# Reading an antibody interface with a CENP-V/GFA protein

The starting design is an antibody Fv that sits mainly on loops of its target, a CENP-V/GFA domain-containing protein from Eurotiomycetes.

Target: MDTVKGSCLCSAITFSVQGAPENVMQCFCTHCAKNAGAPYQYVAKFKTEQVQVSDPQDARKTYVLNDTMSGSDKHKVFCGVCGCTLWTIPMRHGGTHYVVRTALIDNG

Starting design: VH: EVQLQQSGPELVKPGASVKMSCKASGYTFTDHNIHWNKQSHGKSLEWIGYIDPGQGDTGYNHKFKGKATLTVDKSSSTAYMDVRTLTSEDSAVYYCGRSDIGGRSYWGQGTTLTVSS VL: DVLMTQTPLSLPVSLGDQASISCRSSQTIPQSKANHGFEWYLQKPGQSPKLLIYKLSNRASGVPDRFSGSGSGTDFTLKISRVEAEDLGVYYCFQLFQVPLTFGGGTKLEIK

Predicted complex (target, then binder):
């Protein structure tokens, strides 16, 4: 199994990912642009079971986005220590995927 | 008021297992990690691990992997620690704790475990 | 693992003295990690540990301003400007930026 690792900026939250993403894309939506401070962001879509999270400081925070193009809520997960956005969780299917910002993946 | 109420003292024989509890009240149980720490008599504290009751994540100190198992029961807002294959070296006070990045820290009163033949 | 070595093991003082407790890490800690992942606790006899300092230098709620924490690299210090009777007990440093999380060995603050 191929495993890659990533973290937020301060490393209070780390994660590992097993296997390939279902999808990799450029996202130009307003939420991604504002979160990145840039016109778009590269994101990779993983099933939740592909991602193992380590957060002993309990640093994860969630901001609910309910003004989405799909009409379903989207949960923005970010670090409460450094503010770094880690992923969003689309709730269309009950939160089965993490849409991870690829810049957080080591060597990615 | 946030409270962590731990189960009472245990006196057990070597080779047995023990399961101790930590009942949380005064907050939403699934919103915060529970940590477990060990303090042998006259010694410093050792971190055992944590469990996230909401997401199910755990992290263990490698010294306690296979020795301690952390679980939760969401319906009763209770965290559990199971310690197996007990020896006299497992005799200690065990604390559960909840903290967050804002400097709020809550500890249970401790559970005293005595392993004696 | 990051080992935290506290000195002294015992610190006898008179009331009103300044006290300084040292905690040395086995590895250099980047300041960005120390700034959020370093704490001090006080454990009084028969009690659970209580948080004094979080994020290296922030006092927890209700902690008097005579307590201050600082440090960088491998060297971290808790200072008490004027020791009072309620300050007596065992002090622990604690790092929580890297698994396994580790405590120092403790420093007992006691009356001469």
């Amino acid at each position: 199994m191929d495993t890659v690792k990533g973290s937020c900026l301060c490393s209070a939250i780390t994660f590992s990912v097993q296997g390939a993403p279902e999808n990799v894309m450029q996202c130009f939506c307003t939420h991604c642009a504002k979160n990145a401070g840039a016109p778009y962001q590269y994101v990779a879509k993983f099933k939740t079971e592909q991602v193992q999270v380590s957060d002993p400081q309990d640093a994860r925070k969630t901001y609910v986005l309910n003004d989405t193009m799909s009409g379903s809520d989207k949960h923005k997960v970010f670090c409460g220590v450094c503010g770094c956005t880690l992923w969003t969780i689309p709730m269309r299917h009950g939160g089965t995927h993490y849409v991870v910002r690829t810049a957080l993946i080591d060597n990615g | 008021e946030v409270q962590l109420q731990q189960s009472g003292p245990e006196l057990v024989k070597p080779g047995a297992s023990v399961k101790m509890s930590c009942k949380a009240s005064g907050y939403t149980f699934t919103d915060h990690n529970i940590h477990w720490n060990k303090q042998s008599h006259g010694k410093s504290l050792e971190w055992i691990g944590y469990i996230d009751p909401g997401q199910g994540d755990t992290g263990y100190n490698h010294k306690f992997k296979g020795k301690a198992t952390l679980t939760v029961d969401k319906s009763s807002s209770t965290a559990y620690m199971d310690v197996r294959t007990l020896t006299s070296e497992d005799s200690a006070v065990y604390y559960c704790g909840r903290s967050d990045i804002g400097g709020r820290s809550y500890w249970g009163q401790g559970t005293t475990l005595t392993v004696s033949s | 693992d990051v080992l935290m070595t506290q000195t002294p093991l015992s610190l006898p003082v008179s009331l009103g003295d300044q006290a300084s407790i040292s905690c040395r890490s086995s590895q250099t800690i980047p300041q960005s990690k120390a700034n959020h992942g370093f704490e001090w606790y006080l454990q009084k006899p028969g009690q659970s540990p209580k948080l004094l300092i979080y994020k290296l230098s922030n006092r927890a709620s209700g902690v008097p301003d005579r307590f201050s924490g600082s440090g960088s690299g491998t060297d971290f210090t808790l200072k008490i400007s004027r020791v009072e009777a309620e300050d007596l007990g065992v002090y622990y440093c604690f790092q929580l930026f890297q698994v396994p999380l580790t405590f120092g060995g403790g420093t007992k603050l006691e009356i001469k």

HC and LC mark the antibody's heavy and light chains, each numbered sequentially; residues without a chain label belong to the target.

The interface centres on the target loop from D55 to A59. HC H32, HC N33, HC H35 and HC Y50 hydrogen-bond to it, while HC I101, LC H36 and LC L96 gather around Q57. Alongside, HC D52 and HC D57 form salt bridges with R60.

All structures and outcomes here are computed, and none is confirmed by experiment. Each trial is compared with the parent, the best design so far.

## 1. HC Y50->L

HC Y50, in CDR-H2, lies against D55 and P56 and hydrogen-bonds to the D55 backbone. If we can only afford variants that improve binding, does HC Y50->L qualify?

Prediction: It doesn't; binding falls sharply, and the parent stays.

No reliable bound arrangement emerges. Leucine lacks both the ring and the hydroxyl, so it probably cannot support the loop as tyrosine does.

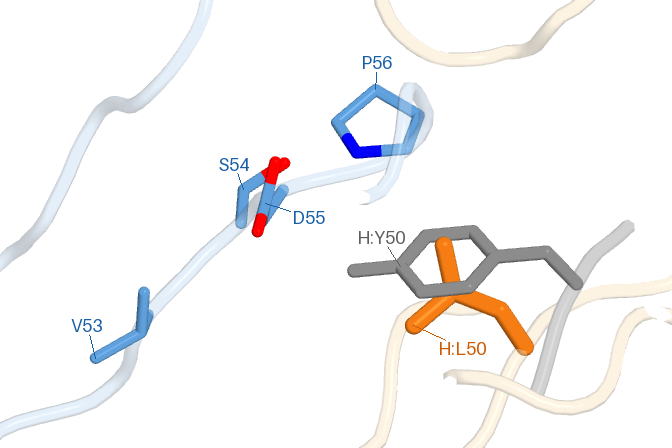
HC Y50->L beside V53, S54, D55 and P56, with the old side chain gray, the new one orange and target residues blue. Only one of the repeated predictions is pictured each time, with dashes for its possible hydrogen bonds; some don't hold up in repeat predictions, and the text doesn't count them.

## 2. LC H36->R

Consider LC H36->R, in CDR-L1. The histidine hydrogen-bonds to Q57 and the C10 backbone, and rests on C10, A12 and V81. Does the mutation raise, lower or preserve binding?

Prediction: It roughly preserves it, so we keep the parent.

Arginine retains those hydrogen bonds and adds one from its backbone to Q57, but packs only against A12. The gains and losses may cancel.

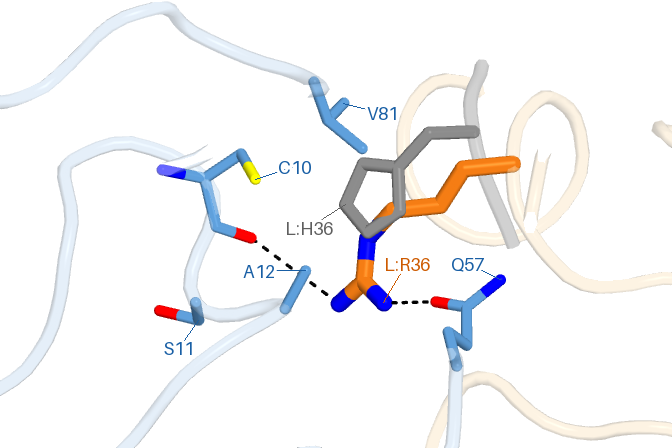
LC H36->R with C10, A12, Q57 and V81.

## 3. HC Y50->S + HC D57->E + HC I101->L

HC Y50 holds D55 and P56, HC D57 pairs with R60, and HC I101 contacts Q57, A59, G80 and V81. Does HC Y50->S + HC D57->E + HC I101->L improve recognition?

Prediction: No, recognition worsens greatly, and all three are discarded.

The variant cannot be placed with confidence. Trial 1 makes the lost tyrosine a suspect, but the effects cannot be separated.

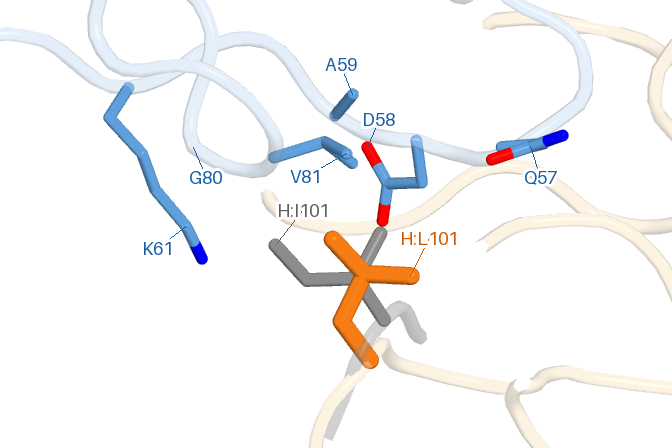
HC I101->L, overlaid on the parent's pose, near Q57, A59, G80 and V81.

## 4. HC D57->Y

After HC D57->Y, which removes a CDR-H2 salt bridge to R60, how well does the antibody bind?

Prediction: Probably better than before. This becomes the parent.

Tyrosine lies against the strand residues Q52 and V53 and hydrogen-bonds to Y98. Covering this surface apparently outweighs losing the salt bridge and some HC N33 hydrogen bonding, perhaps because HC D52 still pairs with R60.

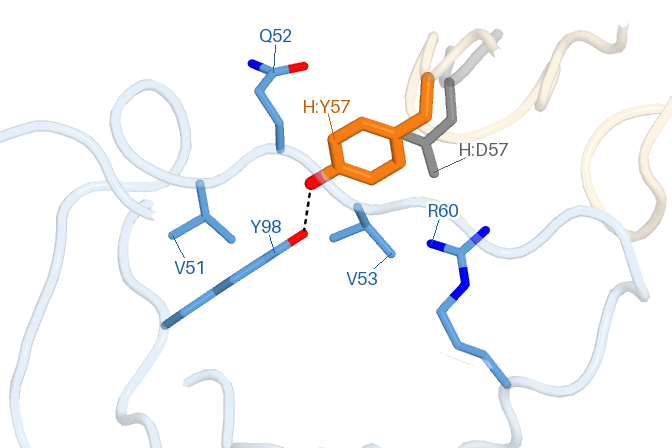
HC D57->Y among Q52, V53, R60 and Y98.

## 5. HC D31->N

HC D31, in CDR-H1, only grazes D58. Should HC D31->N be avoided?

Prediction: Not necessarily; it is about neutral, and the parent stands.

Asparagine is just as peripheral, which suggests that charge matters little here.

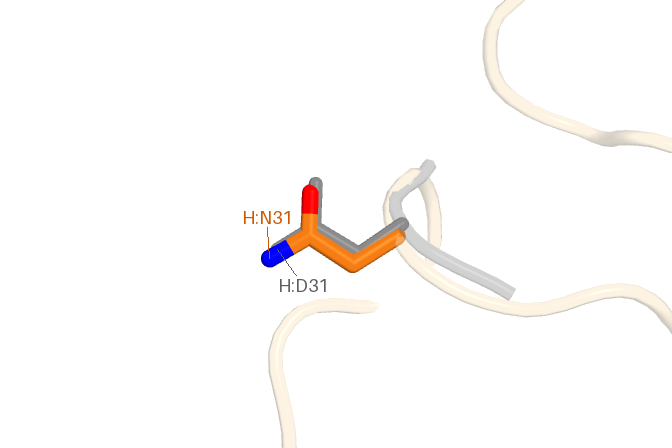
HC D31->N, with no target residue near enough to draw.

## 6. HC G102->D + LC G37->A + LC V99->E

HC G102 has no steady partner, LC G37 brushes Q57, and LC V99 skims S54 and P56. Would you expect HC G102->D + LC G37->A + LC V99->E to loosen the antibody's hold?

Prediction: No, it tightens it, and all three carry forward.

HC D102, in CDR-H3, forms a salt bridge with K61, and LC E99, in CDR-L3, hydrogen-bonds to S54. LC A37 remains marginal. The new polar contacts plausibly help, though this trial isolates none of the mutations.

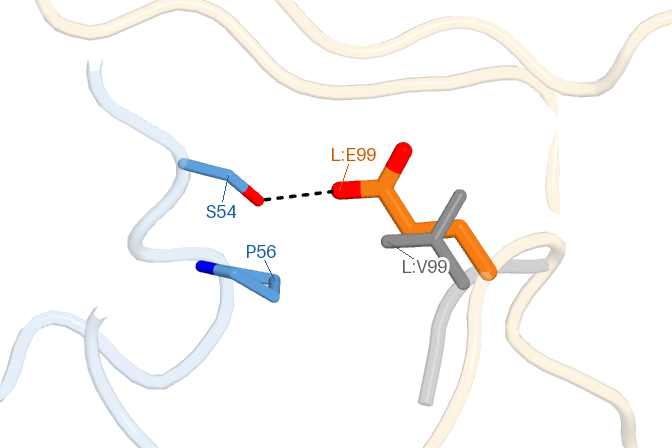
LC V99->E beside S54 and P56.

## 7. LC E99->M

LC E99->M gives up the hydrogen bond to S54. Does it earn a place in a budget reserved for better binders?

Prediction: It doesn't; binding is essentially flat, and glutamate stays.

Methionine leans on P56 instead. Either this packing compensates, or neither contact contributes much.

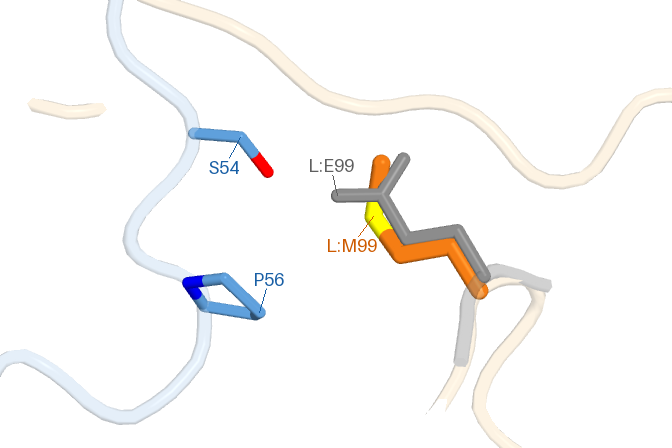
LC E99->M near S54 and P56.

## 8. HC H35->N

HC H35 rests against P56 and hydrogen-bonds to its backbone. With HC H35->N, does binding rise, fall or hold?

Prediction: It holds about level, leaving the parent in place.

The shorter asparagine scarcely reaches P56, and LC H36 loses some packing. Meanwhile LC E99 settles against P56 and LC K33 bonds to the C10 backbone, possibly making up the difference.

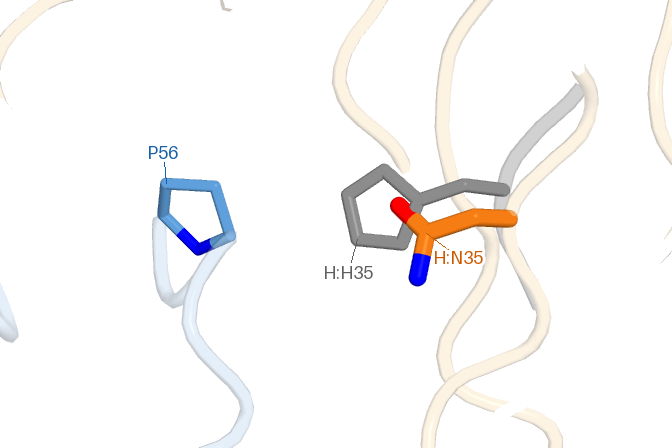
HC H35->N next to P56.

## 9. HC I101->G

HC I101, in CDR-H3, spans two target loops, touching Q57 and A59 on one and G80 and V81 on the other. Does HC I101->G confer better recognition?

Prediction: No, recognition worsens, so isoleucine stays.

Glycine keeps only faint contact with Q57, and the light-chain contacts rearrange. Lost packing or a more flexible loop could explain the decline.

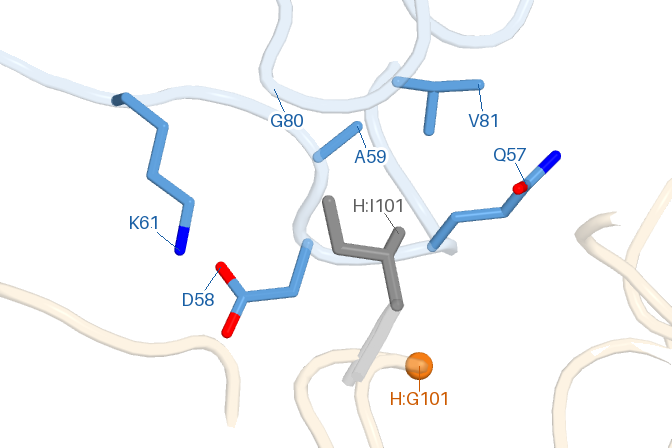
HC I101->G with Q57, A59, G80 and V81.

## 10. HC I101->S

How well does the antibody bind after HC I101->S replaces that same loop-spanning isoleucine?

Prediction: Probably about as well as before. The parent is unchanged.

Serine contacts A59 and makes a backbone-to-backbone hydrogen bond with Q57, while HC D100 meets D58. A large hydrophobic side chain therefore seems dispensable if a smaller residue keeps the loop seated.

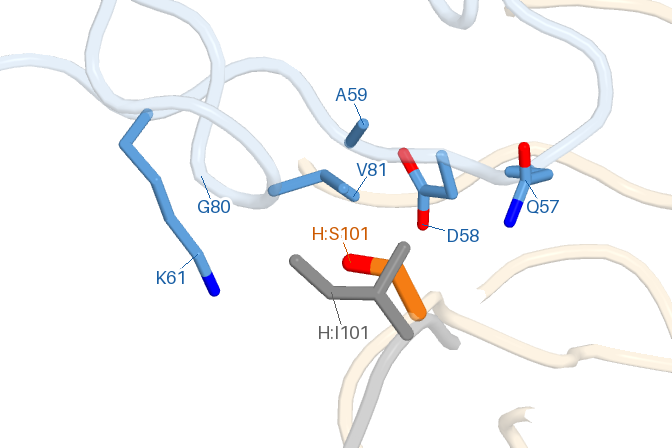
HC I101->S amid Q57, D58, A59 and V81.

## 11. HC Q55->R

HC Q55, in CDR-H2, makes glancing contact with Y98. Should we steer clear of HC Q55->R?

Prediction: No, it boosts binding and joins the parent.

Arginine reaches T48, I89, G95 and Y98, but only lightly. These contacts do not clearly explain the gain.

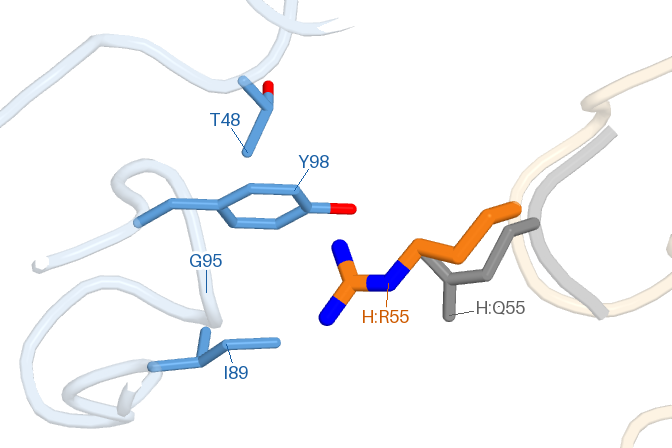
HC Q55->R near T48, I89, G95 and Y98.

## 12. HC Y50->R

HC Y50 still lies against D55 and P56, bonded to the D55 backbone. Would you expect HC Y50->R to weaken the grip?

Prediction: Yes, it weakens, and we keep tyrosine.

Arginine packs and hydrogen-bonds at S54 instead. That contact apparently cannot replace a ring against the central loop.

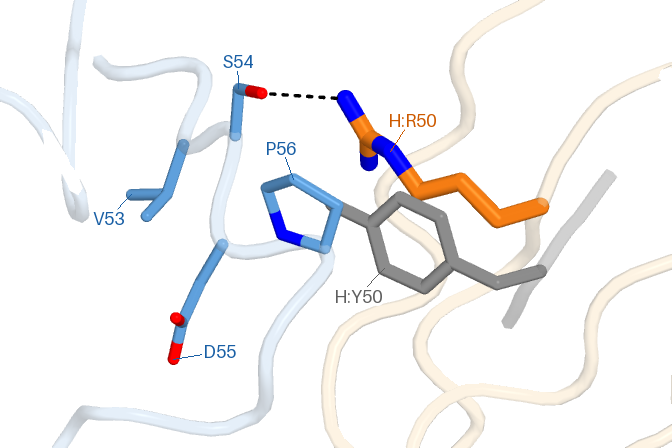
HC Y50->R alongside S54, D55 and P56.

## 13. HC R55->V

HC R55 skims T48, I89, G95 and Y98. If only improved binding is worth paying for, does HC R55->V make the cut?

Prediction: It doesn't; binding goes down, and arginine remains.

Valine just brushes R60, while HC H32 loses its packing against D58 and HC N33 its hydrogen bond to R60. Since arginine also outperforms glutamine, length or positive charge may matter.

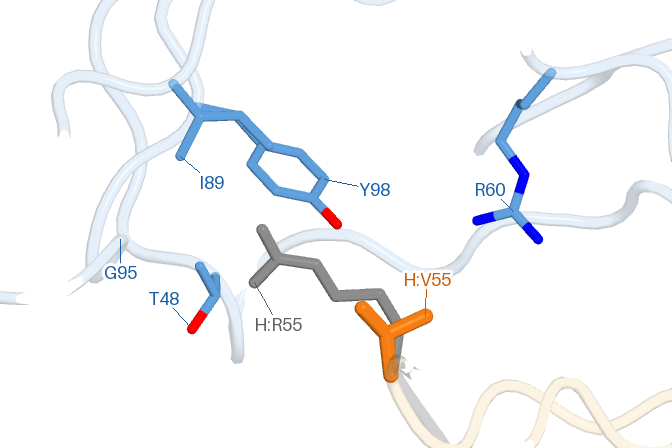
HC R55->V with T48, R60, I89 and Y98.

## 14. HC Y57->D

Consider the reversion HC Y57->D. The tyrosine now covers Q52 and V53 and hydrogen-bonds to Y98 and the V51 backbone. Is binding raised, lowered or preserved?

Prediction: It is lowered, so tyrosine stays.

Aspartate contacts V53 without recovering its salt bridge. HC R55 picks up V51 and V53 but approaches the like-charged R60. Together with trial 4, this suggests that the strand suits a large aromatic partner.

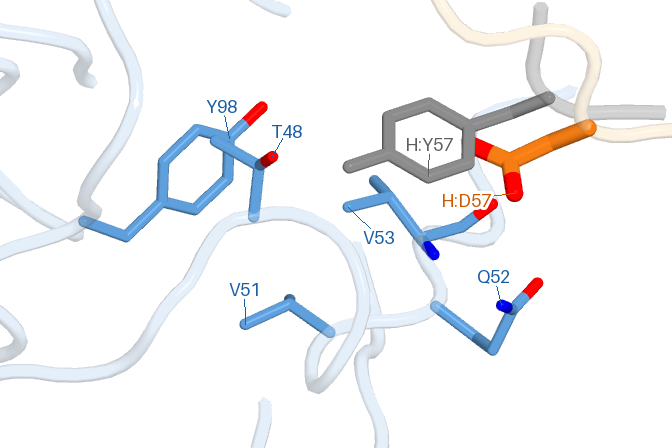
HC Y57->D beside V51, Q52, V53 and Y98.

## 15. HC Y50->H

HC Y50->H swaps the tyrosine holding D55 and P56 for a smaller aromatic ring. Does recognition improve?

Prediction: No, it becomes far worse, and the parent is retained.

Histidine hardly engages S54, D55 or P56, and LC L101 loses its packing against P56. Aromaticity alone seems insufficient without tyrosine's reach and hydroxyl.

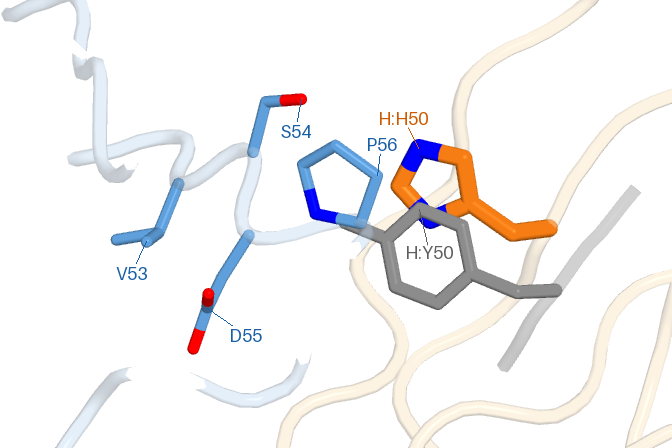
HC Y50->H near S54, D55 and P56.

## What this target wants

The best design carries HC Q55->R + HC D57->Y + HC G102->D + LC G37->A + LC V99->E. It is predicted to bind far better than the start, with a confidently modelled interface.

Final design: VH: EVQLQQSGPELVKPGASVKMSCKASGYTFTDHNIHWNKQSHGKSLEWIGYIDPGRGYTGYNHKFKGKATLTVDKSSSTAYMDVRTLTSEDSAVYYCGRSDIDGRSYWGQGTTLTVSS VL: DVLMTQTPLSLPVSLGDQASISCRSSQTIPQSKANHAFEWYLQKPGQSPKLLIYKLSNRASGVPDRFSGSGSGTDFTLKISRVEAEDLGVYYCFQLFQEPLTFGGGTKLEIK

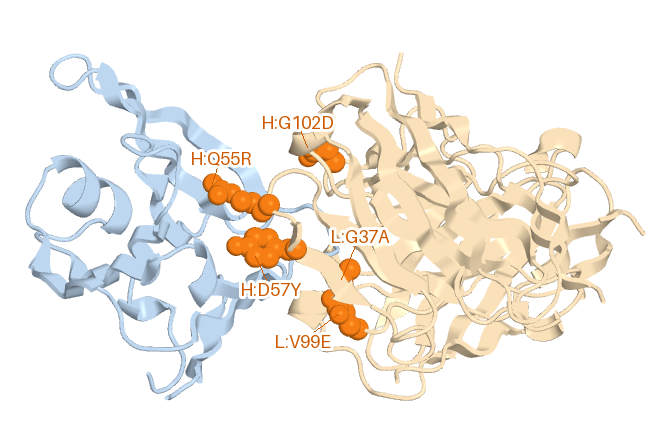
The final complex, with the target pale blue, the antibody pale orange and mutated side chains as orange spheres.

The predictions favor tyrosine at HC 50 against D55 and P56, tyrosine at HC 57 along the adjoining strand, and arginine at HC 55. They also favor HC D102, opposite K61, together with LC A37 and LC E99, although individual credit is unresolved. HC H32, HC N33 and HC D52 maintain polar contacts around D58 and R60, but their importance is untested.

There is modelled room for asparagine at HC 31 or HC 35, serine at HC 101, arginine at LC 36 and methionine at LC 99. The predictions argue against glycine at HC 101, valine at HC 55, aspartate at HC 57 and, above all, replacing HC Y50.